The target is an ACT domain-containing protein from unclassified Deltaproteobacteria, and the sequence may cover only one of its domains.

Target sequence: MKRFALTAIGPDRPGIIAAVTKALFEHDCNIEDSSMTSIEDEFSIILIMSVPSGGDAARLEAGLRDIERSMGLSIHFKELGERAQEGPPGNYLITLHGADKAGIVYKTTELLARMEVNITDLETKVIGSPPVYLMLIEAYIPEDANISLLEEELSALERALGVTISIKPIEDAEVL

Starting binder: QRRRRRLRRRLLSSFRRILQRLQNDYGIKSRFLDEFAEMADNSDEEDIEELLEFMIKIYRRFKRLRQ

Predicted starting complex, target first:
């Protein structure tokens, strides 16, 4: 079994998922994982799939190119290497709020990258009049990381941006 | 206008309750909570509802279950 990633982006219209999955079904592909979203009438999806060892990936790609042309999509189809181990889930939550100013996301995420913190989810929202910027980051921070230094750097960022930042571990809860 | 005032009070009450749970259950700092409380106090009903949803998201993520 060879594994592939497929991404598709384009105008949101009926039948996109059906057309793509029909092509996959006709080539005996199994969808292992999928994620889709729609933003401002643009549809996007990512699929992880497996193709049988005797399968014709070139013919599948040609079929996907036909869908690309007929539905006005941009489709990228790429063979994956050996299965990489899935990254760890987030174990910290970082929140930020304050006046909306340029560079908040960039400066926050670059600090986290310098500290080798992996962002596992990021959400933003602007609320109110006058507007307040809200940001929620789920992150993975290794147990051997210097949390005290990260907290100092986040405090410096608070002062530089005039925002309030909180960082707290995500605790395991009992099974409901 | 009386209905809007009543709704606003209920929303603020719910909002303050979730802030209290964040402090009690997860030790979120008082300065952080005070800023959100002030924001809610200066907001209309629609904005308070959005703030409440955001705080509930934060609370739920702190309670996140692992299997």
């Amino acid at each position: 079994m060879k594994r592939f990633a497929l991404t598709a982006i384009g105008p949101d219209r009926p039948g996109i998922i059906a057309a793509v999955t029909k092509a996959l079904f006709e080539h005996d592909c199994n969808i292992e994982d999928s994620s889709m979203t729609s933003i401002e009438d643009e549809f996007s999806i990512i699929l992880i799939m497996s193709v049988p060892s005797g399968g014709d990936a070139a013919r599948l790609e040609a079929g996907l190119r036909d869908i690309e042309r007929s539905m006005g999509l941009s489709i990228h189809f790429k063979e994956l290497g050996e299965r990489a181990q899935e990254g760890p889930p987030g174990n910290y939550l970082i929140t930020l709020h304050g006046a909306d100013k340029a560079g908040i996301v960039y400066k926050t995420t670059e600090l986290l990258a310098r500290m080798e913190v992996n962002i596992t989810d990021l959400e933003t929202k602007v609320i109110g009049s006058p507007p307040v910027y809200l940001m929620l980051i789920e992150a993975y921070i290794p147990e051997d990381a210097n949390i005290s230094l990260l907290e100092e750097e986040l405090s410096a960022l608070e002062r530089a941006l005039g925002v309030t930042i909180s960082i707290k571990p995500i605790e395991d809860a009992e099974v409901l | 206008q009386r209905r809007r005032r009543r709704l606003r009070r209920r929303l603020l009450s719910s909002f303050r309750r979730i802030l209290q749970r964040l402090q009690n259950d997860y030790g979120i700092k008082s300065r952080f909570l005070d800023e959100f409380a002030e924001m809610a106090d200066n907001s209309d009903e629609e904005d308070i509802e959005e703030l409440l949803e955001f705080m509930i998201k934060i609370y739920r993520r702190f309670k996140r279950l692992r299997q």

All structures and effects on binding described here are computed, not measured in the laboratory.

## Trial 1: Y26F, L51F, F54D

Consider Y26F in the binder's first helix, with L51F and F54D in its third. The starting design, which is the first parent, has no reliable placement on the target, so the old residues have no assignable contacts. Relative to this parent, predicted affinity is lowered. The variant cannot be placed either, leaving the loss unexplained, and is discarded.

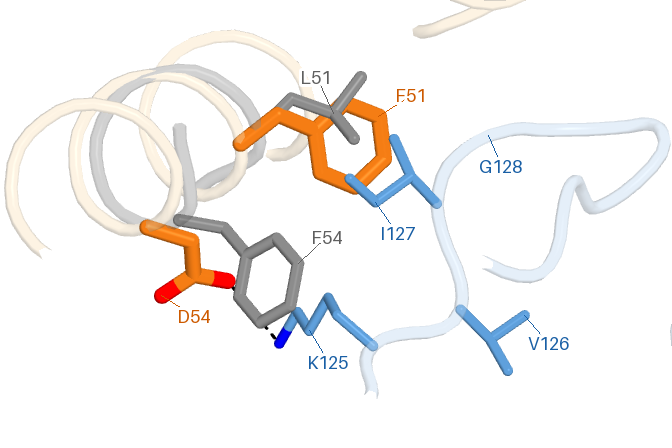
F54D and L51F near target K125, V126, I127 and G128, with the old binder laid onto the new pose; old side chains are gray, new ones orange and target residues blue. The close-ups each come from a single predicted structure, whose polar contacts are dashed; the text goes by what most predictions agree on, which may be fewer bonds.

## Trial 2: I28F, S43Y, F54Y

I28F and S43Y alter two loops of the same unplaced parent, and F54Y alters its third helix. Together they are predicted to enhance affinity, and the variant becomes the parent.

A defined complex now emerges. F28 rests against target K168. Y43 packs against target I127 and G128 and hydrogen-bonds to the P130 backbone, while Y54 lies on target L134 and M135 and hydrogen-bonds to the M135 backbone. The rings plausibly supply nonpolar surface and the hydroxyls help orient it, but no substitution can be credited individually.

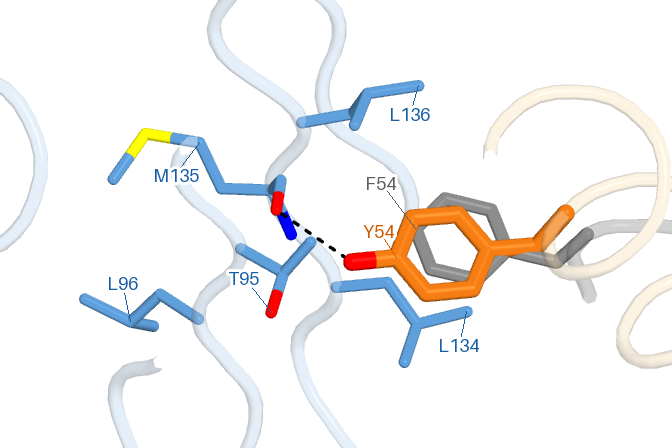
F54Y with target T95, L96, L134, M135 and L136.

## Trial 3: F36S

F36S replaces a second-helix ring that lies against target H97. The predicted outcome, compared with the parent, is a loss, and F36 stays. The variant has no dependable pose, probably because small, polar serine cannot replace the ring's packing, whether against the target or within the binder.

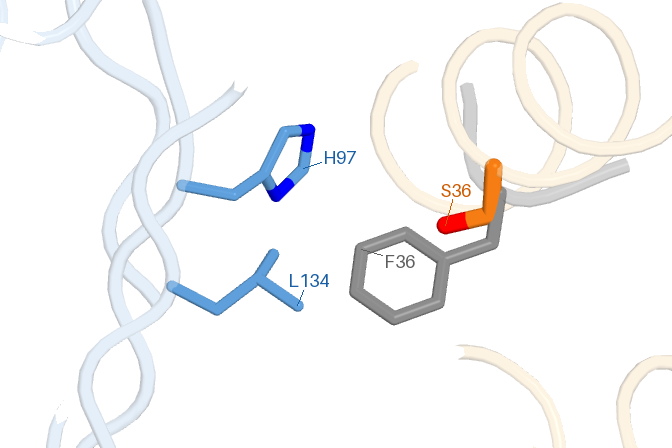
F36S with target H97 and L134.

## Trial 4: D25S, E35R, R66G

Consider D25S, E35R and R66G. In the parent, first-helix D25 has no persistent target contact, second-helix E35 hydrogen-bonds to target H97 and T164, and R66, in the tail, grazes target V175. Predicted affinity is sharply lowered, and the set is rejected.

The binder can no longer be placed reliably. A long, positive side chain may suit the H97 site poorly, or glycine may loosen the tail, but these effects cannot be separated from each other or from D25S.

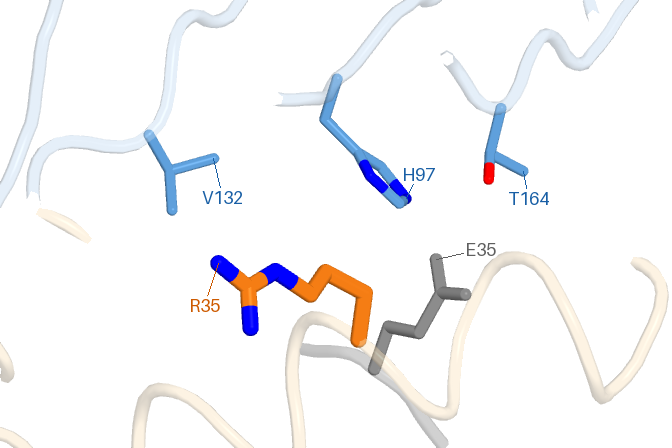
E35R with target H97, V132 and T164.

## Trial 5: Y54E

Y54E removes the ring that covers target L134 and M135 and bonds to the M135 backbone. The model finds this an affinity-reducing change, so Y54 is retained. No convincing pose remains. Burying a carboxylate against this hydrophobic patch is probably costly, which is also consistent with the loss in the trial containing F54D.

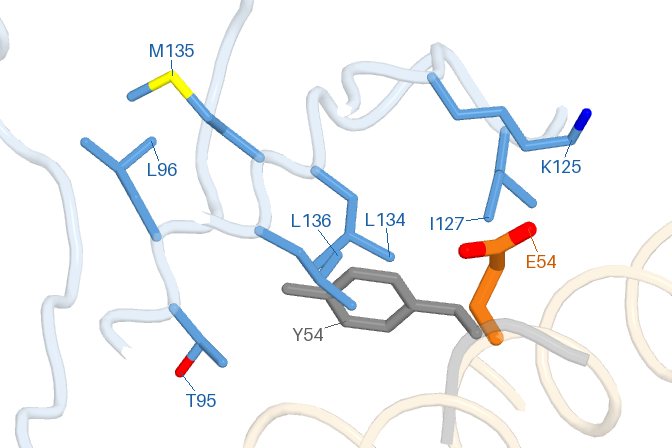
Y54E with target T95, L96, K125, I127, L134, M135 and L136.

## Trial 6: Y26F

Y26F, now tested alone, removes the hydroxyl from a first-helix residue that only brushes target K168. Against the parent, the computed outcome is a gain, and the substitution is carried forward.

F26 packs against target E171. Elsewhere, binder F36 reaches target L134 and Y43 reaches target S129, while I58 leaves target L136. Without a hydroxyl to solvate, the ring may settle more easily. Its presence in the first trial shows how a combination can hide a useful substitution.

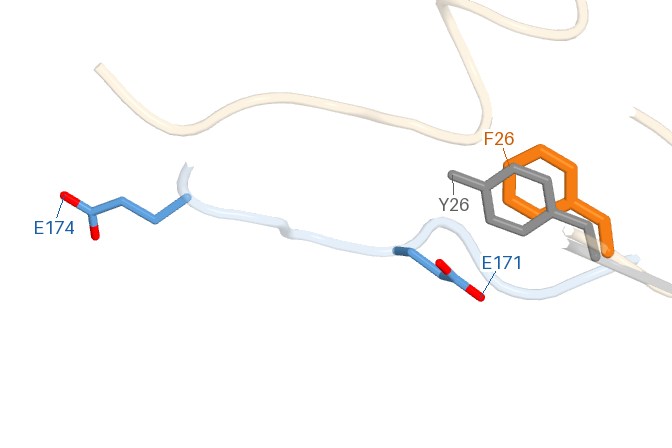
Y26F with target E171 and E174.

## Trial 7: F62L

Consider F62L, at the end of the third helix. F62 contacts target L93, K168 and P169 and shares a backbone hydrogen bond with target E171. Predicted affinity is greatly raised, and this variant becomes the parent.

L62 keeps L93, K168 and the backbone bond but exchanges P169 for I170. Binder Y43 loses a bond to the target I127 backbone, and E50 loses packing against target K125. A smaller, more flexible side chain may fit better between L93 and I170, although these modest shifts do not fully explain so large an effect.

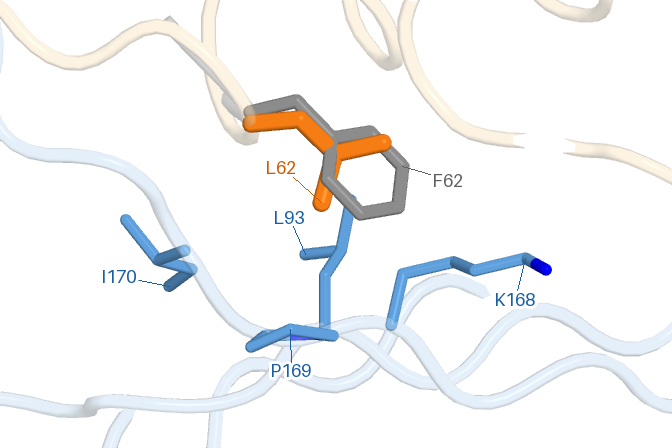
F62L with target L93, K168, P169 and I170.

## Trial 8: E35D, E50D, L65F

E35D shortens the acid bonded to target H97 and T164. E50D shortens a third-helix acid that pairs with target K125 and lies against I127. L65F enlarges a residue in the binder's short strand that touches target A173. The combination is predicted to be affinity-neutral and is not adopted.

All these contacts survive, and binder D35 and M39 add packing against H97. Both acidic positions apparently tolerate a shorter reach, though offsetting effects cannot be excluded.

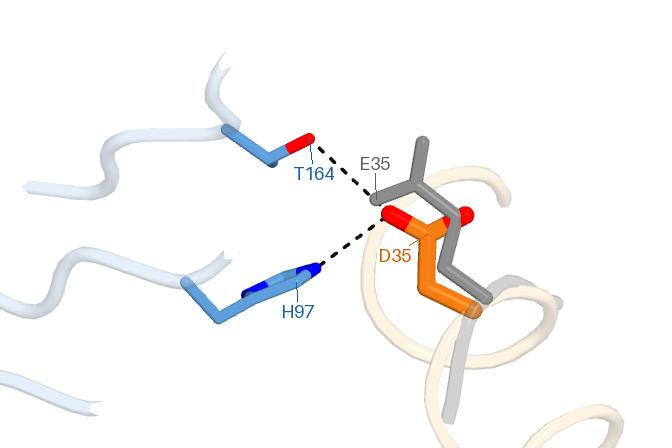
E35D with target H97 and T164.

## Trial 9: E35Y

E35Y puts a ring in place of the carboxylate bonded to target H97 and T164. The predicted result is a wash, and the parent stands.

Y35 packs against target H97 and V132 instead. Binder M39 and Y43 shift from V132 toward target P130, and R31 loses its bond to T164. New packing may compensate for the lost hydrogen bonds, so an acid seems unnecessary here.

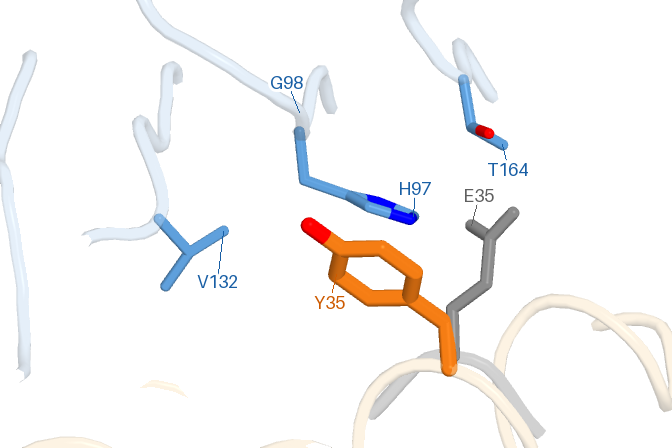
E35Y with target H97, G98, V132 and T164.

## Trial 10: R31H, Y43V, I58S

Consider R31H, Y43V and I58S. Second-helix R31 hydrogen-bonds to target T164, Y43 contacts target I127, G128, V132 and the P130 backbone, and third-helix I58 rests on target T95. Relative to the parent, modelled affinity falls steeply, and none is kept.

H31 has no lasting contact, V43 merely skims G128, and S58 only grazes target L93, T95 and L136. Binder F36, D47 and L62 also lose packing, although F32 and M39 gain some. The smaller side chains probably leave the interface underfilled, but their individual shares are unknown.

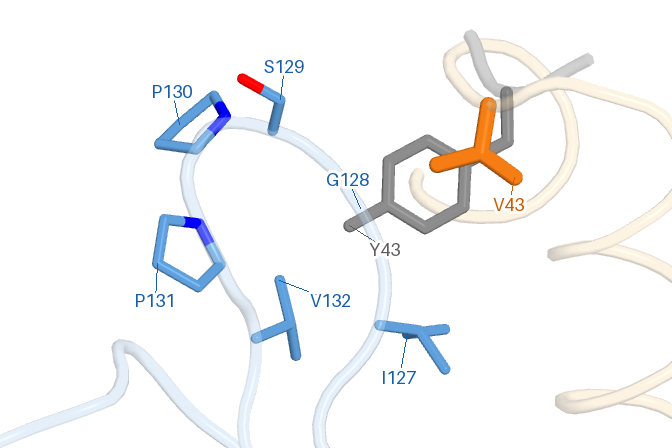
Y43V with target I127, G128, S129, P130, P131 and V132.

## Trial 11: D25N

D25N neutralizes a first-helix residue that makes only glancing contact with target E171. The change is computed to be affinity-neutral, and D25 remains. N25 is equally peripheral, which probably explains why the charge matters little.

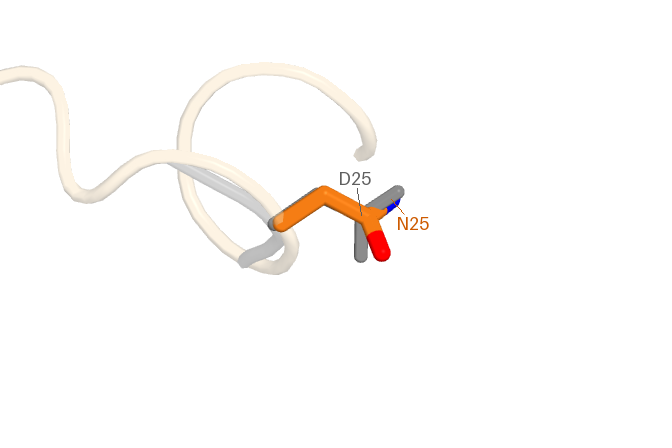
D25N, with no target residue near enough to be drawn.

## Trial 12: R61Q

R61Q replaces a third-helix arginine that packs against target L93 and forms salt bridges with target D121, E123 and E138. The expected outcome is neither gain nor loss, leaving the parent unchanged.

Q61 keeps the L93 contact but none of the bridges. Binder E50 and R64 also lose their bridges to target K125 and D172, respectively. Such ion pairs may contribute little once the cost of displacing water is paid.

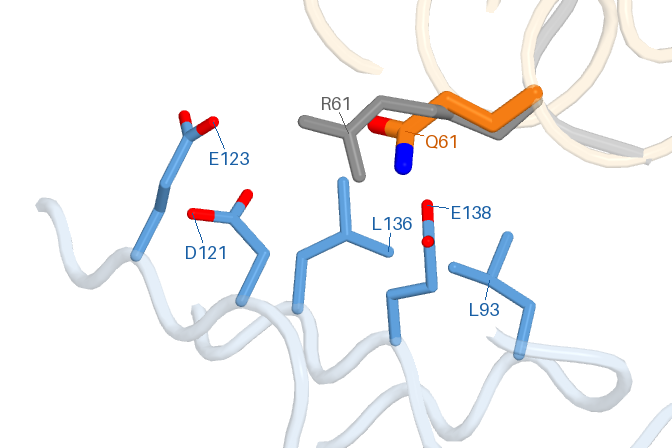
R61Q with target L93, D121, E123, L136 and E138.

## Trial 13: K63R

Consider K63R in the binder's strand, where lysine forms a salt bridge with target E171. Predicted affinity is neither raised nor lowered, and K63 stays. Arginine makes the same bridge, suggesting that either positive group serves.

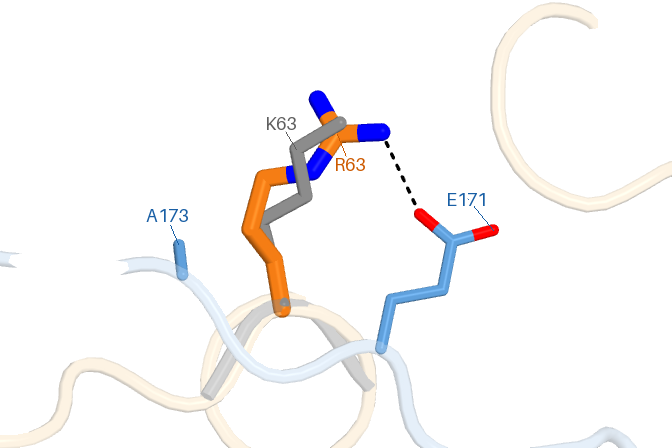
K63R with target E171 and A173.

## Trial 14: K57H

K57H replaces a third-helix lysine that pairs with target E123 and lies against L136. It is predicted to leave affinity about the same and is not carried forward.

H57 hydrogen-bonds to E123 but no longer packs against L136. Binder Y43 rearranges its contacts, and Y54 loses its bond to the target M135 backbone. A hydrogen bond to E123 may suffice, and the Y54 bond appears dispensable in this setting.

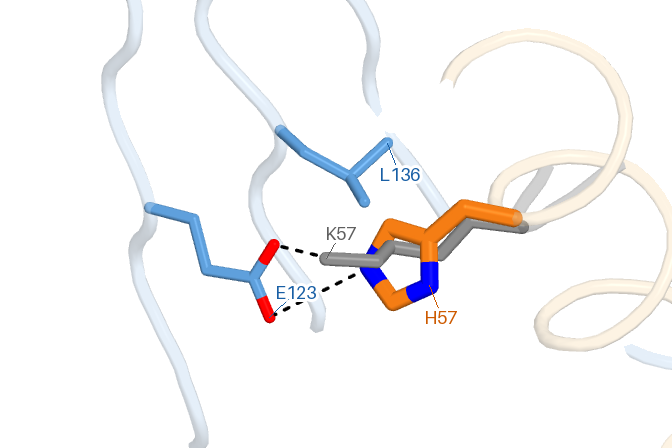
K57H with target E123 and L136.

## Trial 15: E50D

E50D, now on its own, shortens the acid that contacts target K125 and I127. The modelled outcome against the parent is a wash, so E50 remains. D50 preserves both the salt bridge and the packing, suggesting that the flexible lysine accommodates either length.

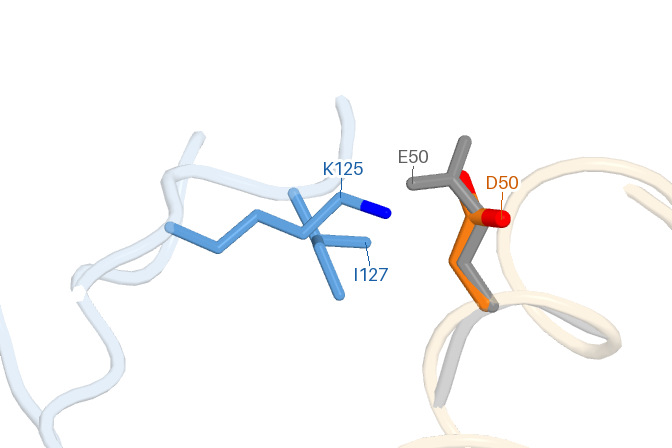
E50D with target K125 and I127.

## Trial 16: F32N, L51I, R61E

Consider F32N, L51I and R61E. Second-helix F32 lies against target H97, third-helix L51 against target I127, and R61 contacts target L93 and the acidic cluster of D121, E123 and E138. Predicted affinity is severely lowered, and the variant is discarded.

It has no trustworthy pose. Since glutamine is tolerated at position 61, repulsion between E61 and the cluster is a likelier cause than lost salt bridges alone. Removing the F32 ring or reshaping position 51 could also be responsible.

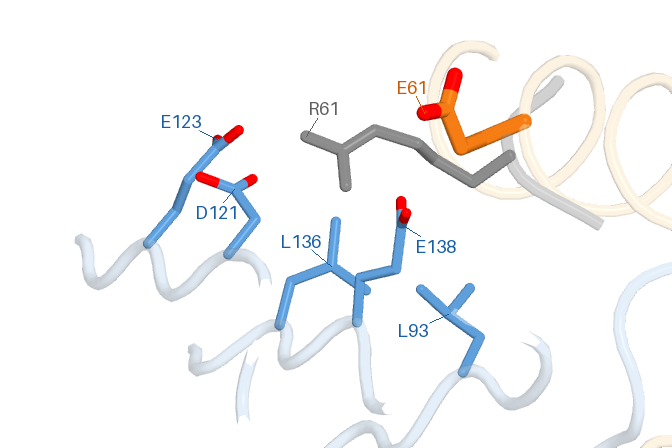
R61E with target L93, D121, E123, L136 and E138, the variant laid onto the earlier design's pose.

## The resulting design

The best design is the variant from trial 7, carrying Y26F, I28F, S43Y, F54Y and F62L. It has a confidently modelled interface and is predicted to bind far better than the starting design.

Final binder: QRRRRRLRRRLLSSFRRILQRLQNDFGFKSRFLDEFAEMADNYDEEDIEELLEYMIKIYRRLKRLRQ

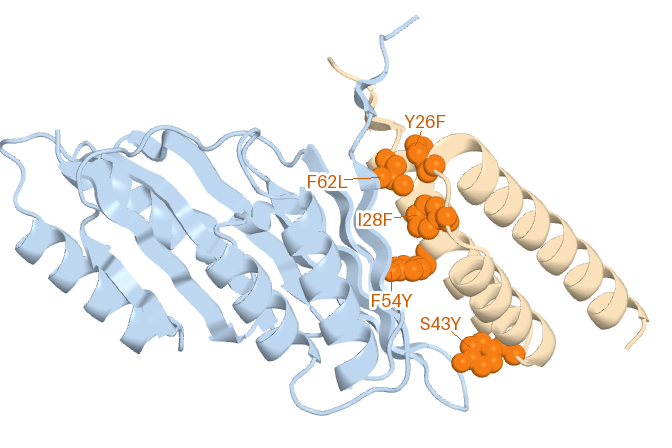
The final complex, with the target pale blue, the binder pale orange and side chains that differ from the start shown as orange spheres.

The predictions favor well-fitted nonpolar packing across the target's strands. Single substitutions support leucine over phenylalanine at binder position 62, between target L93 and I170; phenylalanine over tyrosine at 26, beside target E171; and rings at 36 and 54, over target H97, L134 and M135. Binder F28, F32, Y43, L51 and I58 extend this surface, though they are tested only in combinations. The binder's tail adds backbone hydrogen bonds with target E171 and A173.

Polar positions appear more permissive: the binder accepts D or N at 25, E, D or Y at 35, E or D at 50, K or H at 57, R or Q at 61, and K or R at 63, with no predicted gain from exchanging them. The predictions disfavor serine at 36 and an acid at 54. Less certainly, they argue against shrinking 32, 43 or 58, placing arginine at 35, or directing a negative charge from 61 toward the target's acidic cluster.